Target, an OmpR/PhoB-type domain-containing protein from unclassified Chloroflexota: MSGAAPPGPPSVNESDMIRAGDLLIDRERYLVTVHGRPVRLTFMEFNALWYIVEQSGRVVTYDALAQALWGKPVPHARRRLAVIISRIRSKLGEAADIIDTVTRVGYRLAPLLAD

Starting binder: DFRRAYVREIRRASRRIPGLTPSHLRRLERAALRATSLDDLFTRIMDVSEQFGNNELTIRILRFTHEFIDENQ

The site combines the target's nonpolar F43, M44, W70 and I84 with its positively charged K72, R79, R80 and R87. The binder meets it with helices 3 and 4. All structures and changes in binding here come from computation, not experiment.

What does N55→Q do in binder helix 4, where the asparagine rests against target F43?

Prediction: The modelled interaction gets stronger, and this variant becomes the running best. Q55 keeps the F43 contact and adds a hydrogen bond to target Y30, probably because its extra carbon extends the amide's reach.

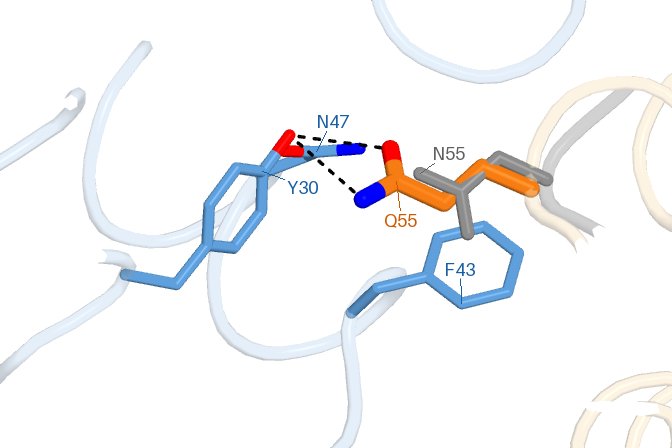
N55→Q beside target Y30, F43 and N47, with the old side chain gray, the new one orange and target residues blue. Only one of the repeated predictions is pictured each time, with dashes for its possible hydrogen bonds; the discussion ignores those that don't recur across predictions.

What about E29→K + T36→R + D47→N + Q55→D? Binder E29 and T36 have no lasting target contacts, D47 forms a salt bridge with target R87, and Q55 meets target Y30 and F43.

Prediction: The mutations are expected to destabilize the complex greatly, and no reliable binding arrangement emerges. Neutralizing D47 and shortening Q55 are both plausible causes.

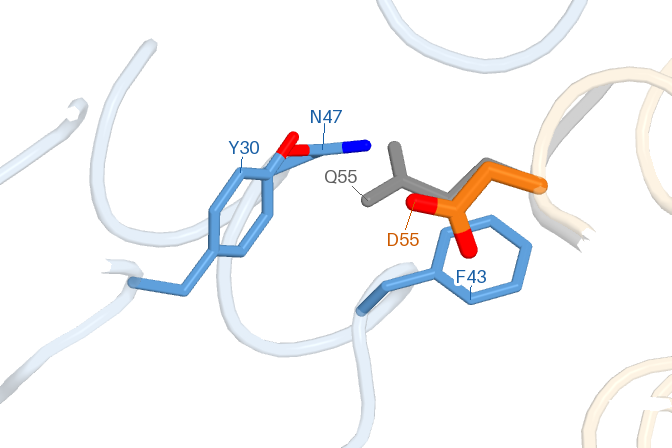
Q55→D with target Y30, F43 and N47.

How does F42→V + D47→Q + E50→K + H66→R fare? Binder F42 lies against target W70 and R80, D47 pairs with target R87, E50 hydrogen-bonds to target T42 and the M44 backbone, and H66 touches target W70 and V74.

Prediction: The modelled interaction gets far weaker, leaving the binder's placement uncertain. Losing two rings and two acids may suit this aromatic, arginine-rich surface poorly, though no single mutation can be blamed.

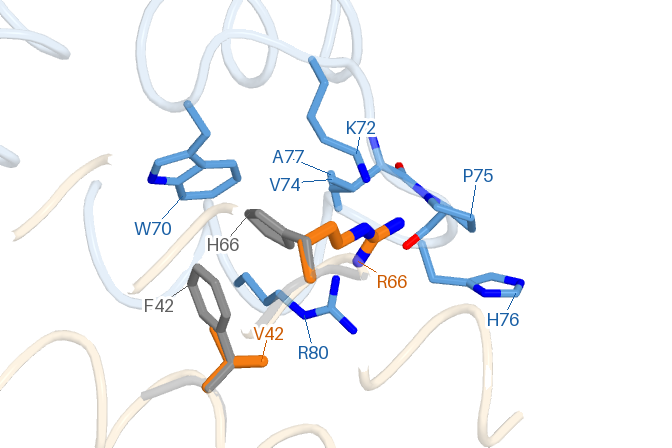
H66→R and F42→V near target W70, V74 and R80.

What if F42→P alone replaces the helix 3 ring that contacts target W70 and R80?

Prediction: This is predicted to destabilize the complex severely, with no dependable fit. Proline removes the ring and tends to disrupt helices, and either effect could be responsible.

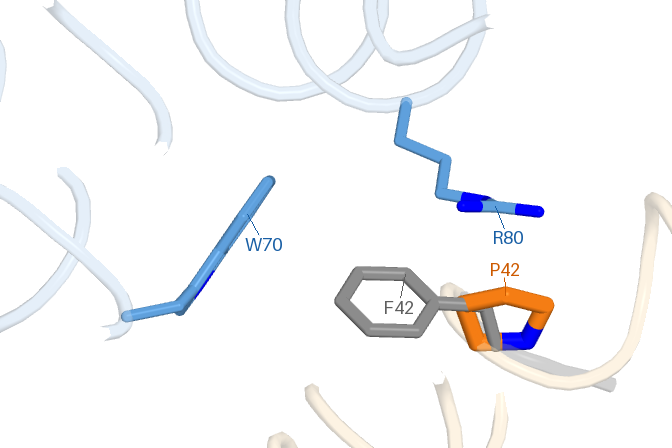
F42→P beside target W70 and R80.

What follows from D47→S + Q55→I + E67→K + D70→F? Binder D47 pairs with target R87, Q55 meets target Y30 and F43, E67 grazes target K72, and D70 touches target P75.

Prediction: The modelled interaction gets weaker. The binder sits differently, with I55 on target R29, F70 on target W70, and S47 and K67 making no stable contact. Removing three acids near a positive surface may favor this rearrangement.

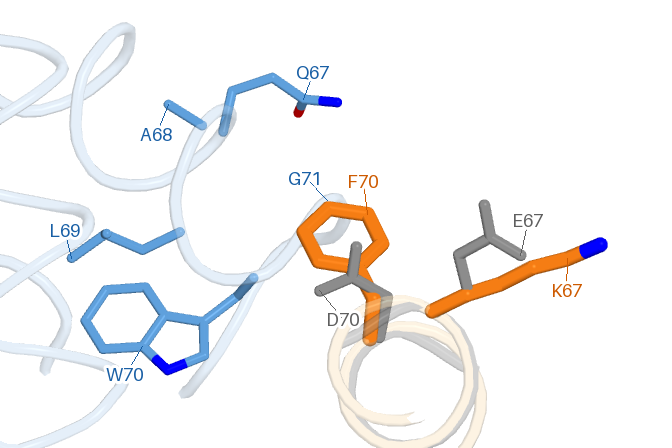
D70→F and E67→K near target L69, W70 and G71.

What happens with E50→K + L62→A? Binder E50 contacts target T42, F43 and the M44 backbone, while L62 leans on target W70.

Prediction: A much weaker interaction is computed, without a convincing placement. Lysine cannot accept hydrogen bonds as glutamate does, and alanine offers little nonpolar surface, so either could contribute.

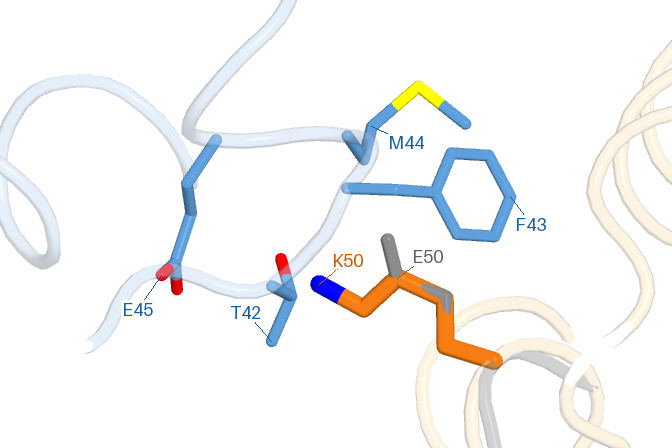
E50→K beside target T42, F43, M44 and E45.

What is the effect of R63→Y, where the helix 4 arginine hydrogen-bonds to the backbone of target W70?

Prediction: The swap is predicted to destabilize the complex sharply, and the binder finds no clear position. A rigid ring probably cannot present a hydrogen-bond donor to that backbone as a flexible side chain can.

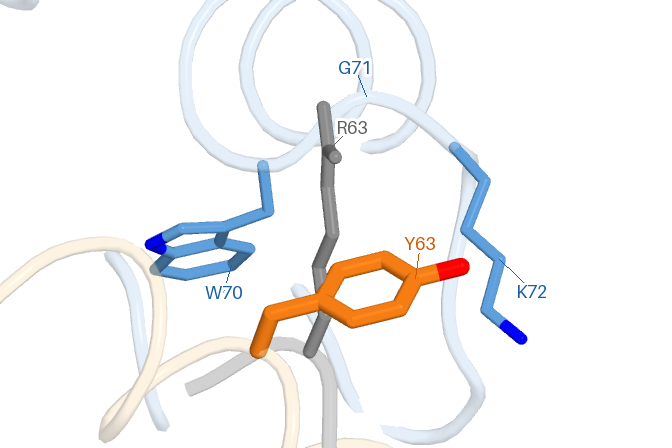
R63→Y with target W70, G71 and K72.

And Q55→V, at the binder glutamine that bonds to target Y30 and touches F43?

Prediction: The modelled interaction gets much weaker. The binder shifts, V55 only brushes target R29, and binder E50 loses its hydrogen bond to target T42. Short, branched valine seems unable to supply either a polar bond or broad packing here.

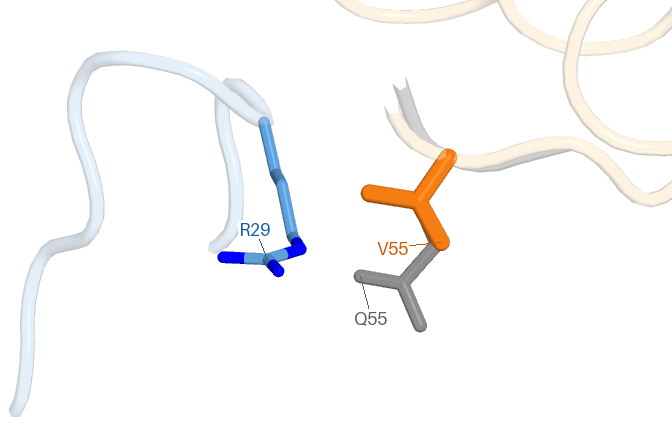
Q55→V near target R29.

What comes of N54→D + Q55→F + T58→I + I59→L? Binder N54 is in a loop with no persistent target contact, Q55 meets target Y30 and F43, T58 touches target F43, and I59 touches target W70.

Prediction: The set is predicted to stabilize the complex and becomes the running best. F55 lies on target F43 and M44, I58 and L59 keep their predecessors' partners, and D54 stays free. Binder M46 and L62 gain contact with target M44, while E50 trades its hydrogen bond to target T42 for one to the F43 backbone. Fuller nonpolar packing may explain the gain, though no mutation is isolated.

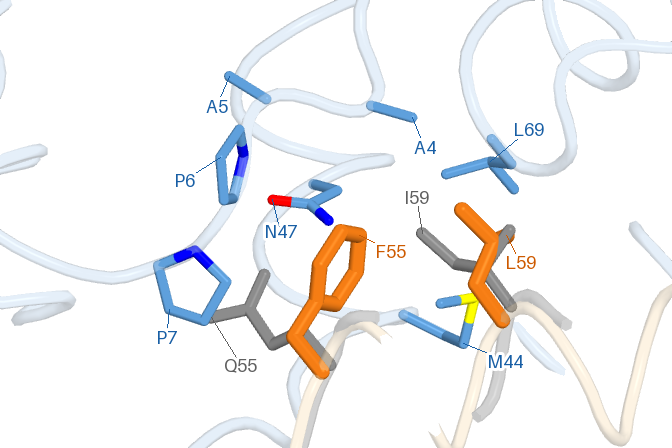
Q55→F and I59→L with target M44, N47 and L69.

Where does F55→Q + R63→Q lead? Binder F55 covers target F43 and M44, and R63 bonds to the target W70 backbone.

Prediction: The modelled interaction gets stronger, so this variant takes over as the running best. Q55 regains the hydrogen bond to target Y30. Q63 keeps the backbone bond and adds contact with target K72, which may prefer a neutral neighbor to arginine. The two contributions cannot be separated.

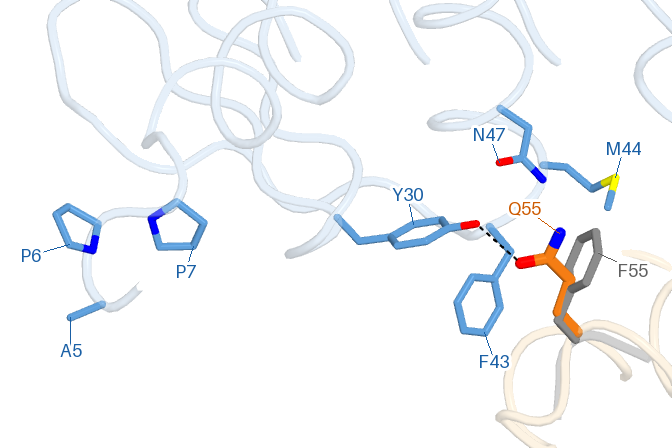
F55→Q among target Y30, F43, M44 and N47.

How about F42→N + L59→V + L62→I + D70→E? Binder F42, L59 and L62 all touch target W70, with F42 also on R80 and L62 on M44. Binder D70 touches target P75 and pairs with R80.

Prediction: These changes are expected to destabilize the complex heavily, and no trustworthy arrangement results. Reshaping three neighbors of target W70 at once probably spoils the packing there.

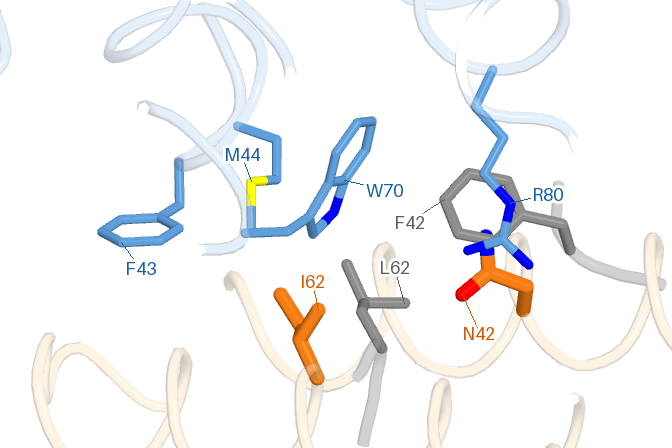
L62→I and F42→N with target F43, M44, W70 and R80.

What does F42→M + L59→M + L62→T + Q73→L bring? The first three binder residues surround target W70, and the terminal Q73 lightly touches target H76 and R80.

Prediction: Again the modelled interaction gets far weaker, with the placement unresolved. Flexible methionines and a small, polar threonine may fit target W70 less snugly.

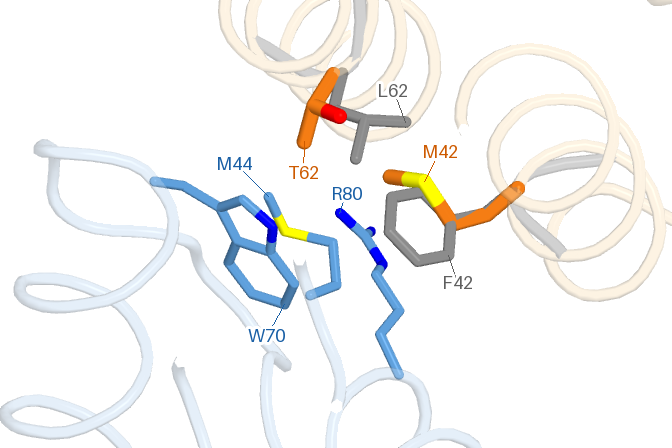
L62→T and F42→M near target M44, W70 and R80.

What of E50→N + Q55→N + L62→I + D70→E? Binder E50 bonds to the backbone of target F43 and M44, Q55 bonds to target Y30, L62 touches target M44 and W70, and D70 pairs with target R80.

Prediction: A large loss of stability is computed, and the binder has no well-defined position. The shorter asparagines may fall short of their partners, although the other mutations could matter too.

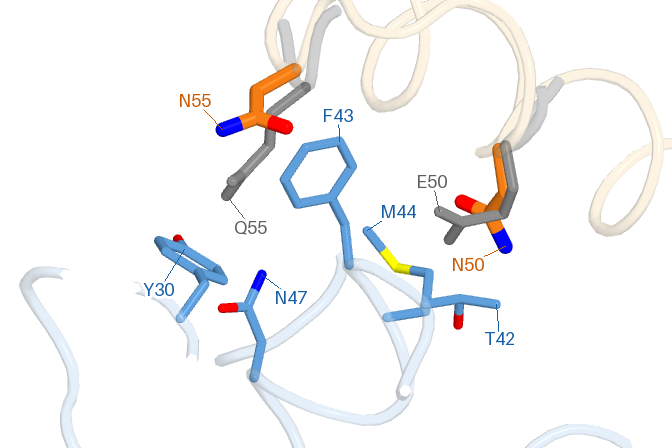
E50→N and Q55→N with target Y30, T42, F43 and M44.

How does the complex respond to D47→L + E50→D + L59→I + D70→E? Binder D47 and D70 pair with target R87 and R80, E50 holds the target F43 and M44 backbone, and L59 touches target W70.

Prediction: The modelled interaction gets much weaker. L47 rests on target V83 and R87, D50 bonds to target T42 and M44 but nears the like-charged E45, I59 stays on target W70, and E70 only skims target P75. Binder F42 and H66 leave target W70, and Q55 loses its bond to target Y30. New contacts from binder D39 to target R80 and binder H66 to target P75 apparently cannot compensate.

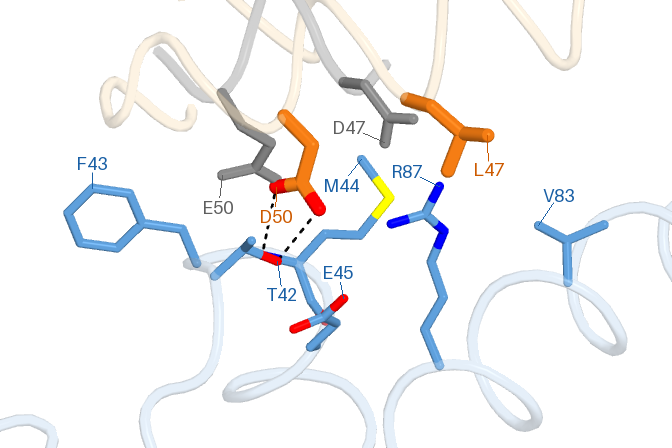
E50→D and D47→L with target T42, M44, E45, V83 and R87.

What does E67→D do to the helix 4 glutamate that forms a salt bridge with target K72?

Prediction: It is predicted to destabilize the complex. D67 keeps the bridge, but binder Q63 loses contact with target K72, suggesting that the shorter acid holds the lysine less favorably.

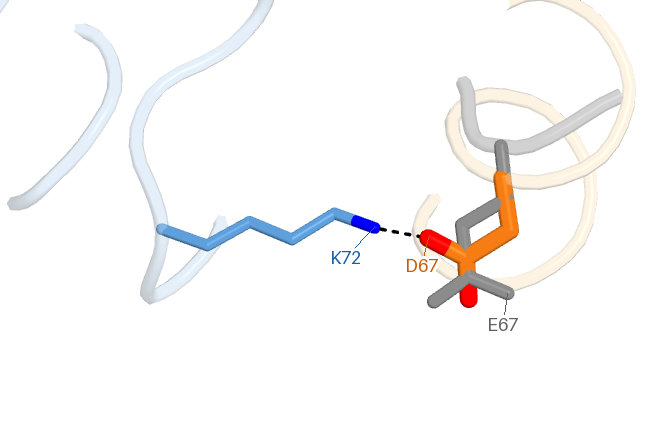
E67→D beside target K72.

What results from E50→D + H66→N? Binder E50 bonds to the target F43 and M44 backbone, while H66 touches target W70, V74 and R80 and hydrogen-bonds to R80.

Prediction: The modelled interaction gets far weaker. D50 keeps the backbone bond to target F43 but not M44, and N66 retains its hydrogen bond but no longer packs against target R80. Binder L62 and Q63 lose their packing with target W70 and K72, respectively, so the smaller side chains may loosen the wider interface.

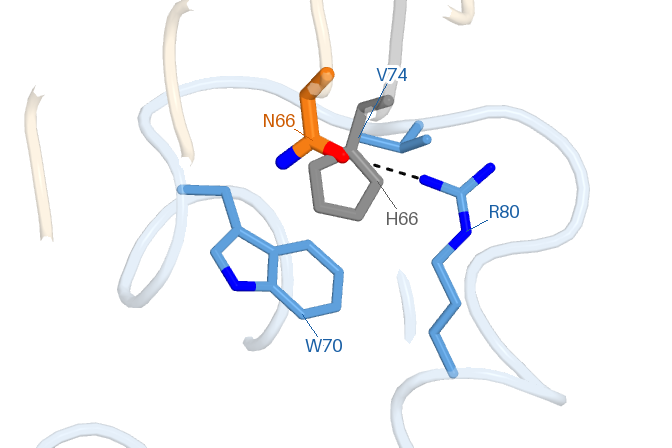
H66→N with target W70, V74 and R80.

The best design overall comes from the F55→Q + R63→Q variant: DFRRAYVREIRRASRRIPGLTPSHLRRLERAALRATSLDDLFTRIMDVSEQFGDQELILRILQFTHEFIDENQ

It carries N54→D + N55→Q + T58→I + I59→L + R63→Q relative to the start, and its modelled interaction is far stronger.

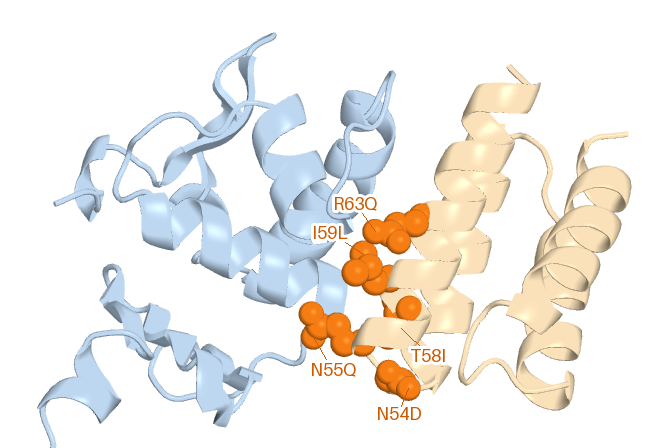
The final complex, with the target pale blue, the binder pale orange and side chains that differ from the start as orange spheres.

For this target, the predictions favor a nonpolar core of binder F42, M46, I58, L59 and L62 against target F43, M44, W70 and I84, with H66 alongside target W70 and R80. Around it, they favor acids at binder positions 39, 47, 67 and 70, facing target R79, R87, K72 and R80. Reach also seems to matter: glutamate at 50 for the target F43 and M44 backbone, glutamine at 55 for target Y30, and a flexible donor such as glutamine at 63 for the target W70 backbone.

The predictions argue against proline at binder position 42, valine at 55, tyrosine at 63 and aspartate at 67. Removing acids, shortening E50 and shrinking the core also look unfavorable, though that evidence comes from combined mutations.